# Mutating a minibinder against a bacterial pentapeptide repeat protein

The binder covered a broad surface of a bacterial pentapeptide repeat-containing protein, formed mostly by loops from successive repeats. Leucines and a glycine made up a nonpolar patch, bordered by serines, asparagines, a histidine and a tyrosine, with lysines toward one end of the site and acidic residues toward the other.

Target sequence: MTYFENQEFEDVNFTVEAFKTGEYELCTFSRCDFSKCDLSHCKFIETRFIDCNLSNCKLQETSFQEVEFNNCKMLGLLFDACNAFNFDVHFDTCILSHSSFYQMRLLRSSFANSKLEGVDFTEANLKGRKLVHCDLLNASFERTNIENADLRESVNYAFDPENNSIKGAKFSQGAVLGLLKKYRIIIE

Starting binder sequence: DNNLVHQLRHEVEKLLKEGYTKDEIVAKLREKFPQLVPYWEREAPSVENAASISFGVVIDVVAERLK

Folding the sequences together gives this model.
């Protein structure tokens, strides 16, 4: 497996240049286009993606260990296909619409300032996590562990509180009404 | 369940068990989940058939899990 350490890749269009499957440690990708690339079996360790498009990448057995994503487009990513060993991702100012964290443990991961529209958190573990300034419109929480999670700075969530683990979870008064959506009441 | 990606996985699993080929499944998914197509194509405008590739990734993931 090819190994890259402490490399900077800037303004690369990997949709036309072949992305080399390999291990990338302490690397930075800036303004790179990975859309629809096959990142299967790649390892990213202590690596940053800044202003990149990773939408619709294939992530089969991809490793993300201490990886940061800043201002990235990341639609349709199936993170549950990733290698689970030390899975550790941090999203800031990302668009993750319709991505999936199905059945994943997210106890080392973070979400800030991100659009999580339609994200699948079904059976995920977010215990104690703080979702900072996230838009959760149509995100799925089904049998999800959000015990002691902090959602006070996030908006548009709607899920059945009886179908999730919510003990000690924090909600803002303005958005907490999303927990009543199952009753189809009218709030004016 | 109202999550589109979750519904998509369920449909893929069903169609794989019914013996459809990957190409046949992609065609059926484009018809059943047309609301996902704009999301896949808008964020990858340089890639032809972006939505079909995205559906194909889901098929591959589900197929591997059925093994």
């Amino acid at each position: 497996m090819t190994y890259f350490e402490n490399q900077e890749f800037e303004d690369v269009n990997f949709t036309v240049e072949a992305f080399k499957t390999g291990e990338y440690e302490l690397c930075t990708f800036s303004r790179c286009d990975f859309s629809k690339c096959d990142l299967s079996h790649c390892k990213f360790i202590e690596t940053r993606f800044i202003d990149c498009n990773l939408s619709n990448c294939k992530l089969q057995e991809t490793s993300f260990q201490e990886v940061e994503f800043n201002n990235c487009k990341m639609l349709g990513l199936l993170f549950d296909a990733c290698n689970a060993f030390n899975f550790d991702v941090h999203f800031d100012t990302c668009i993750l619409s319709h991505s999936s964290f199905y059945q994943m443990r997210l106890l080392r991961s973070s979400f800030a300032n991100s659009k999580l529209e339609g994200v699948d958190f079904t059976e995920a573990n977010l215990k104690g996590r703080k979702l900072v300034h996230c838009d959760l419109l149509n995100a799925s929480f089904e049998r999800t562990n959000i015990e002691n999670a902090d959602l006070r700075e996030s908006v548009n969530y709607a899920f059945d509180p009886e179908n999730n683990s919510i003990k000690g979870a924090k909600f803002s008064q303005g958005a907490v009404l999303g927990l009543l959506k199952k009753y189809r009441i009218i709030i004016e | 369940d109202n999550n589109l990606v979750h519904q998509l996985r369920h449909e893929v699993e069903k169609l794989l068990k019914e013996g459809y080929t990957k190409d046949e499944i992609v065609a059926k998914l484009r018809e059943k989940f047309p609301q996902l197509v704009p999301y896949w194509e808008r964020e990858a405008p340089s890639v032809e058939n972006a939505a079909s590739i995205s559906f194909g990734v889901v098929i591959d993931v589900v197929a591997e899990r059925l093994k």

The 67-residue binder reached this surface through helices 1, 3 and 4, its N-terminus and the loop before helix 4. In each round, a script mutated the best design so far, called the parent, and the variant was ranked against it. All structures, and every gain, loss or lack of change described here, were computed rather than measured.

## Round 1: S54N/V61L

S54N/V61L was expected to reduce affinity. In the parent's helix 4, S54 hydrogen-bonded to target N56, while V61 rested against target L78 and A81. Both replacements were larger and may have crowded the helix, but the variant could not be placed reliably, and neither mutation could be blamed alone.

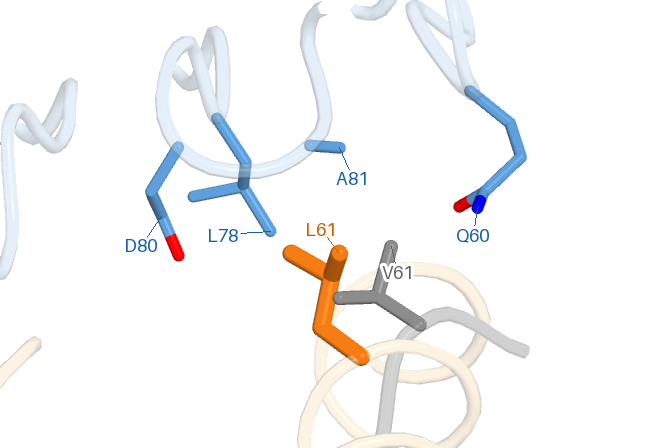
V61L is shown near target Q60, L78, D80 and A81, with the old side chain gray, the new one orange and target residues blue. In every panel, a dashed line is a polar contact in that particular model; the text follows the consensus of the predictions, so the two can differ.

## Round 2: R9H

R9H was predicted to be severely damaging. From helix 1, R9 had formed a salt bridge with target D80 and a hydrogen bond with target S100. The variant gave no dependable complex. Histidine is shorter than arginine and mostly uncharged, so it probably lacked both the reach and the charge to engage these partners.

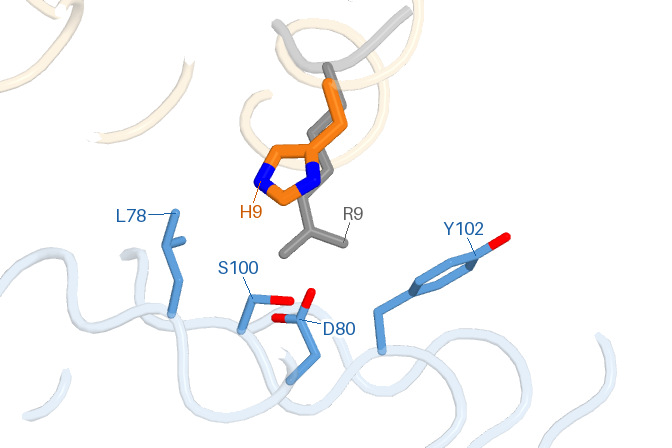
R9H is shown with target L78, D80, S100 and Y102.

## Round 3: H6N/A50E

The pair H6N/A50E was predicted to be damaging. H6 in helix 1 had leaned against target Y102, whereas A50 in helix 4 had no consistent partner. Removing a ring from beside the tyrosine, or adding a charge near the interface, could have been costly. With the variant's position uncertain, the cause stayed open.

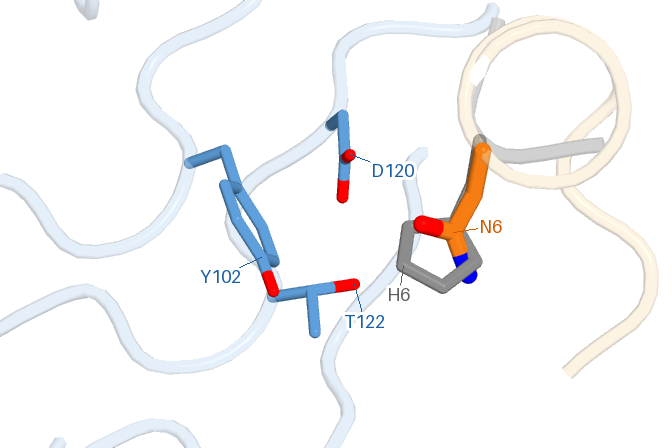
H6N appears beside target Y102, D120 and T122.

## Round 4: E43N

E43N was predicted to be tolerated, ranking about level with the parent, which was kept. In the loop before helix 4, E43 had made a salt bridge with target K73, touched target L75 and formed a backbone hydrogen bond with target N53. Asparagine only grazed target K115.

The binder also shifted, bringing its N3 against target N138 and letting its H6 hydrogen-bond to target S140. These gains may have offset the lost loop contacts.

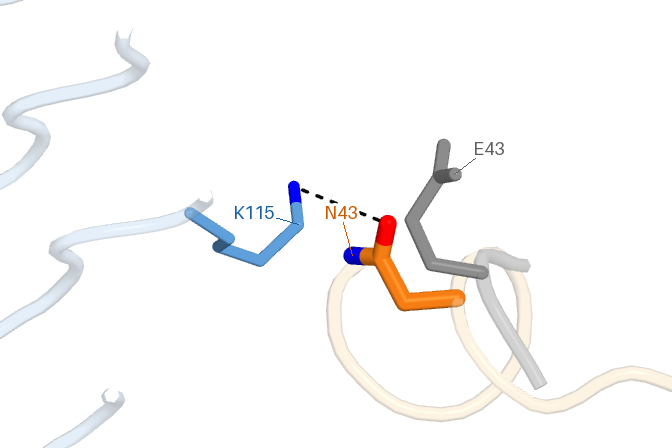
E43N is shown near target K115, with the old binder laid onto the new pose.

## Round 5: N3R/V47Q

A large reduction in affinity was expected from N3R/V47Q. Near the binder's N-terminus, N3 had nestled against target D120 and S140, hydrogen-bonding to that serine and to the backbone of target G118. Binder loop residue V47 had touched target K36. No trustworthy pose emerged. Arginine may have been too long for the small polar site, although the glutamine could also have contributed.

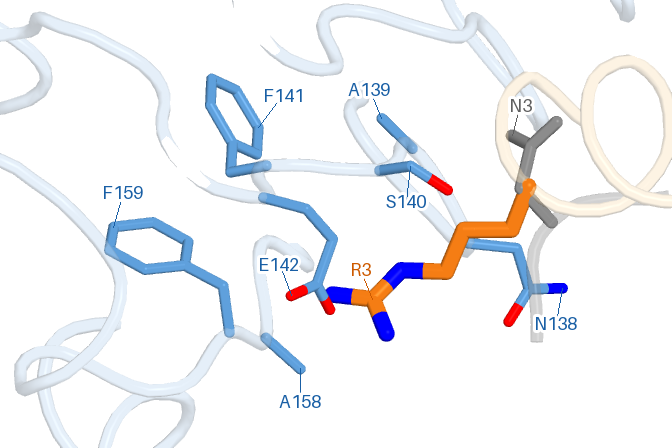
N3R is shown near target N138, S140 and E142, with the variant laid onto the earlier design's pose.

## Round 6: N3F

N3F alone was expected to reduce affinity. A phenylalanine side chain cannot form the hydrogen bonds that asparagine made with target G118 and S140. Although the variant's placement was unresolved, the result suggested that nonpolar bulk was a poor substitute for a compact amide here.

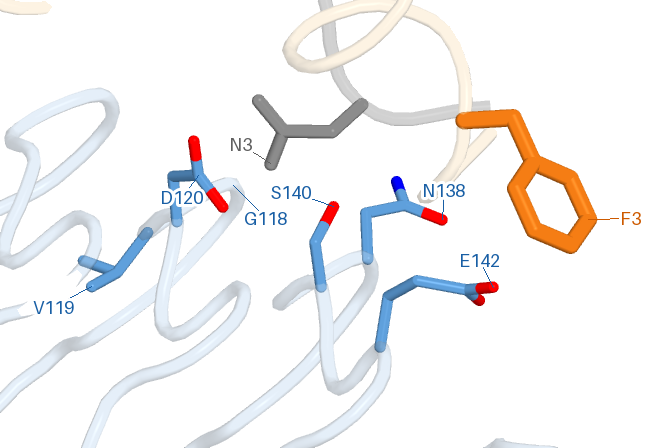
N3F appears among target G118, V119, D120 and S140.

## Round 7: Y39F/S54F

Y39F/S54F was expected to enhance affinity greatly, and it became the parent. In helix 3, Y39 had contacted target H98 and hydrogen-bonded to target E117. Without the hydroxyl, F39 gave up that bond and lay against target L75, S97 and H98. In helix 4, F54 traded serine's hydrogen bond to target N56 for contact with target G76.

Glycine has no side chain, so it can leave room for a ring to settle against the backbone. Better coverage of the nonpolar patch was therefore a plausible explanation, though the credit could not be divided between the mutations. Elsewhere, binder E43 and A50 gained backbone hydrogen bonds with target K73 and N56, respectively, and binder V57 met target L78.

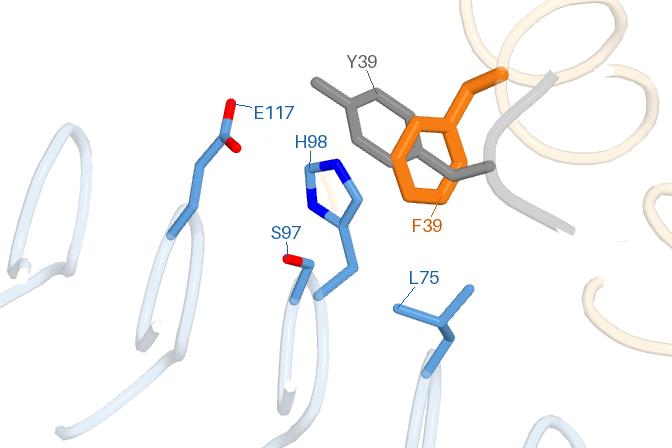
Y39F is shown with target L75, S97, H98 and E117.

## Round 8: V47I

V47I was predicted to be advantageous and was carried forward. In the loop before helix 4, valine had touched target K36, and isoleucine kept that contact while also reaching target S35. The extra carbon probably filled space at the edge of the interface, outweighing the contact lost between binder E43 and target L75.

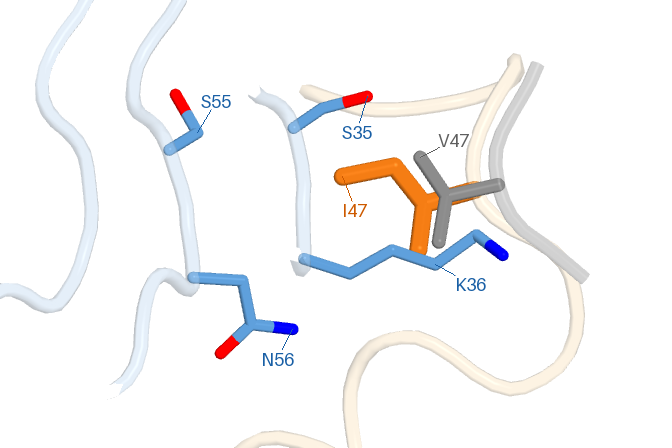
V47I appears beside target S35, K36, S55 and N56.

## Round 9: H6R/I53V

Little change in affinity was expected from H6R/I53V, so the parent stayed. Binder H6 had touched target Y102 and T122 and hydrogen-bonded to target D120. Arginine kept these neighbors, forming a salt bridge with the aspartate and a hydrogen bond with the tyrosine, but it also approached the positive charge of target R143.

In helix 4, shortening I53 to valine preserved contact with target N56 but lost target K36. Repulsion and reduced packing may have cancelled the benefit of the new salt bridge.

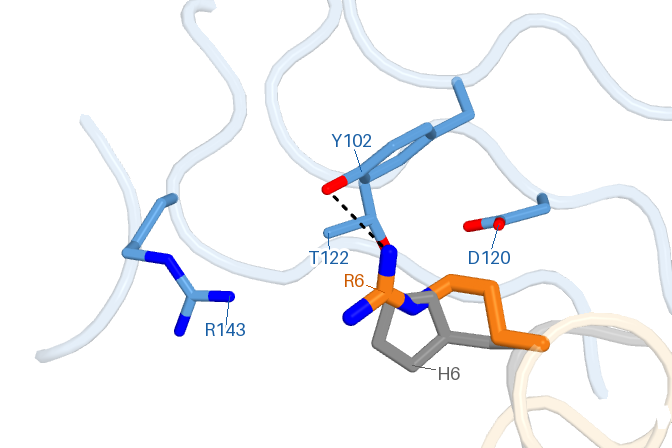
H6R is shown with target Y102, D120, T122 and R143.

## Round 10: F39L

F39L was expected to reduce affinity sharply. The helix 3 phenylalanine had spanned target S97 and H98, whereas leucine reached only the histidine. Among other rearrangements, binder R9 lost contact with target Y102, as did binder V57 with target L78. Because leucine is also hydrophobic, this single mutation suggested that the ring's size and flat shape mattered.

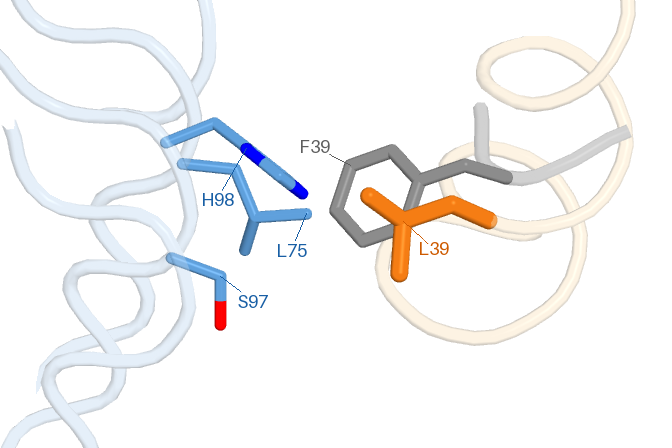
F39L appears beside target L75, S97 and H98.

## Round 11: N3L/F54R

Together, N3L/F54R were predicted to be highly damaging. Binder N3 had hydrogen-bonded to the backbone of target G118 and V119, which leucine's side chain cannot do despite its similar size. Arginine replaced the ring over target G76 with a flexible, charged chain. Either change could have hurt, and the modelled complex was too uncertain to tell them apart.

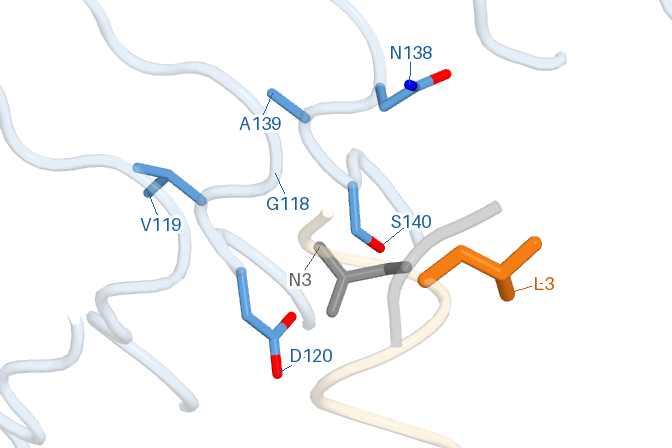
N3L is shown near target G118, V119, D120 and S140, with the variant laid onto the earlier design's pose.

## Round 12: F39L/F54H

Reduced affinity was expected for F39L/F54H. The binder adopted a different pose: L39 touched target L137 instead of S97 and H98, and H54 hydrogen-bonded to target H98 instead of covering G76. The two phenylalanines may thus have helped set the binder's position. The loss was milder than with F39L alone, but in this altered pose it said little about how histidine would suit the original site.

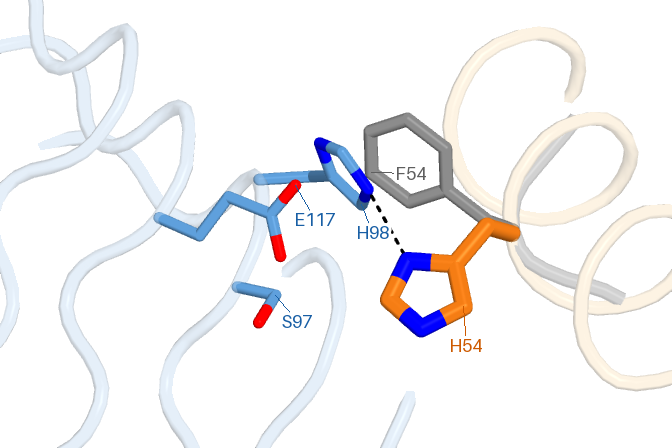
F54H is shown near target S97, H98 and E117, with the old binder laid onto the new pose.

## Round 13: E43H

E43H was predicted to be strongly damaging. Both residues made the same backbone hydrogen bond from the binder's loop to target K73, so the contacts did not explain the result. Loss of negative charge was not an obvious answer either, since neutral asparagine had been tolerated here in an earlier parent.

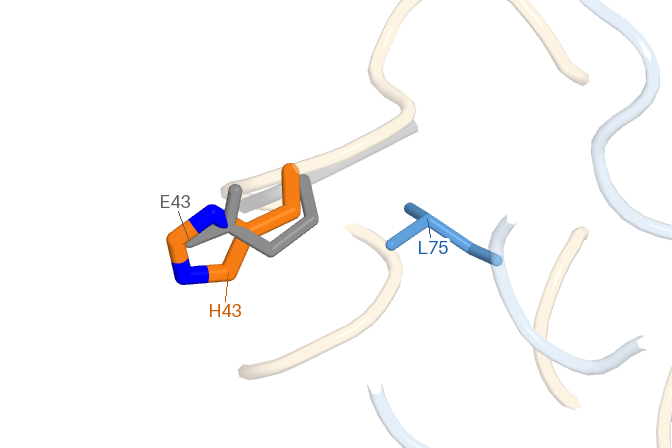
E43H appears next to target L75.

## Round 14: D1S/V57N

D1S/V57N was expected to enhance affinity, and both mutations entered the parent. At the binder's N-terminus, D1 had lacked a stable partner, and in the starting design it had sat near the like charge of target E142. Serine hydrogen-bonded to that glutamate.

In helix 4, N57 exchanged valine's contact with target L78 for a hydrogen bond to the backbone of target N56. Binder V5 also met target D120, and binder F39 regained target L75. Either new hydrogen bond could have helped, but neither mutation was tested separately.

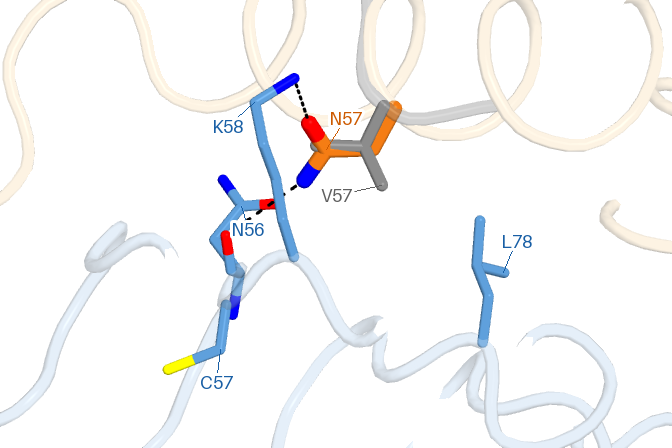
V57N is shown with target N56, C57, K58 and L78.

## Round 15: A44L/F54R

A steep reduction in affinity was predicted for A44L/F54R. Binder loop residue A44 had only brushed target K73 and L75, and leucine touched target S55 instead. R54 stayed against target G76 and added hydrogen bonds to the backbones of that glycine and target H98.

Meanwhile, binder L36 lost target H98, and binder F39 lost target L75 and S97. The new bonds apparently could not compensate for the disturbed packing of helix 3.

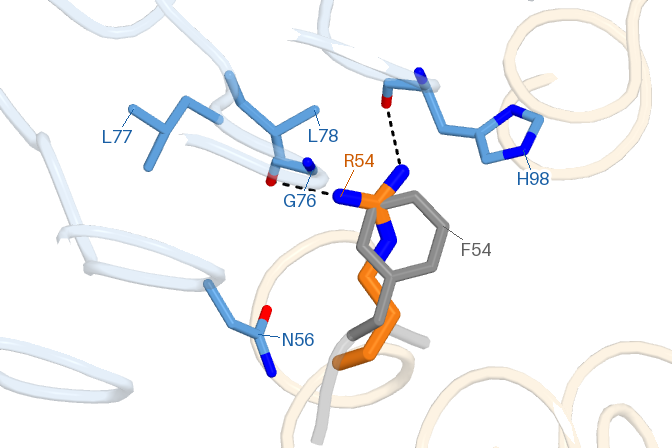
F54R appears among target N56, G76, L78 and H98.

## Round 16: V5H/I53N

V5H/I53N was predicted to be tolerated, with no clear gain, and was not retained. In helix 1, H5 kept valine's contact with target D120 and replaced packing against target H98 with a hydrogen bond to its backbone. In helix 4, N53 kept isoleucine's neighbors, target K36 and N56, and hydrogen-bonded to the latter.

Binder N3, however, traded its bonds to the backbone of target G118 and V119 for bonds to target T122 and S140. The exchanges seemed to balance out.

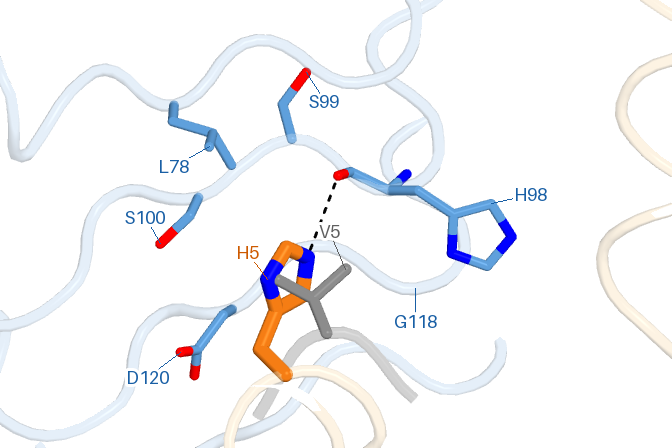
V5H is shown with target H98, S100, G118 and D120.

## Round 17: F54E/N57D

F54E/N57D was predicted to be very damaging. On helix 4, E54 left target G76 for N56, while D57 lost the hydrogen bond to the target's N56 backbone and lay against target K58. Binder F39 also lost target S97 and H98. Carboxylates are costly to shield from water, so placing them near the nonpolar patch may have outweighed a new salt bridge between binder R9 and target D120.

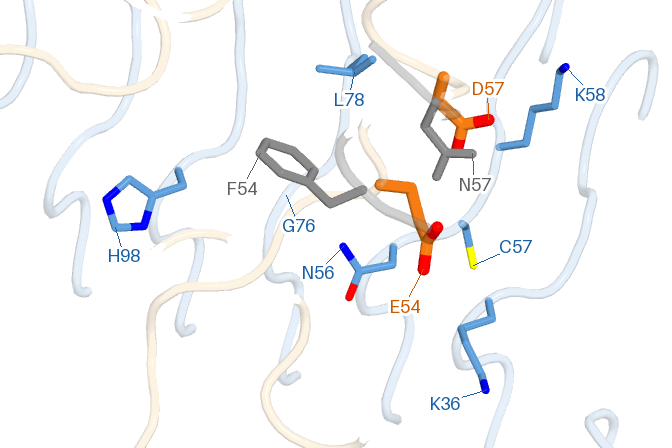
F54E and N57D appear with target N56, K58, G76, L78 and H98.

## The final design: D1S/Y39F/V47I/S54F/V57N

The best design was the parent established in round 14. It was expected to have much higher affinity than the start, and its interface was modelled with confidence.

Final binder sequence: SNNLVHQLRHEVEKLLKEGYTKDEIVAKLREKFPQLVPFWEREAPSIENAASIFFGNVIDVVAERLK

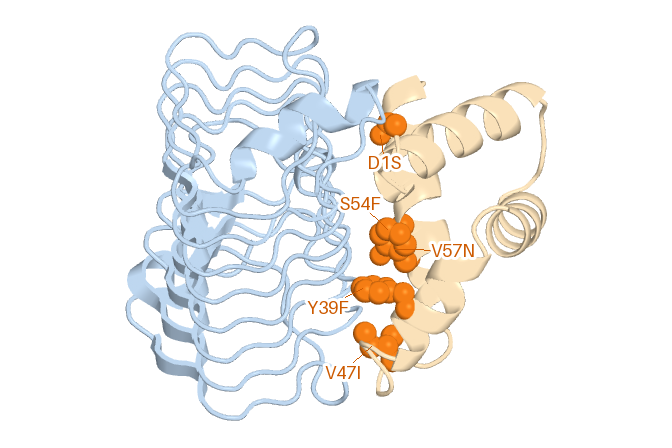
The whole final complex is shown with the target pale blue, the binder pale orange and the side chains that differ from the start as orange spheres.

## What this target wanted from a binder

The predictions favored phenylalanines at binder positions 39 and 54, covering target L75, G76, S97 and H98. The evidence was most direct at 39, since 54 was never changed alone. Isoleucine was preferred to valine at binder position 47, beside target S35 and K36. Binder W40, V58 and V61 added nonpolar contacts, though their individual contributions were untested.

Around this center, the predictions favored well-placed polar groups on the binder: arginine at 9 for target D80 and S100, and asparagine at 3 for the backbone around target G118. Serine at 1 and asparagine at 57 were favored as a pair. Binder D60 and R65 supplied modelled salt bridges to target K58 and D80, while binder positions 5, 6 and 53 accepted some substitutions without clear benefit.

The predictions argued against phenylalanine at binder position 3, histidine at 9 or 43, and leucine at 39. Every variant with a charge at 54 also ranked far below its parent, although each carried a second mutation. New hydrogen bonds or salt bridges did not rescue predicted affinity in variants that disrupted the central aromatic packing.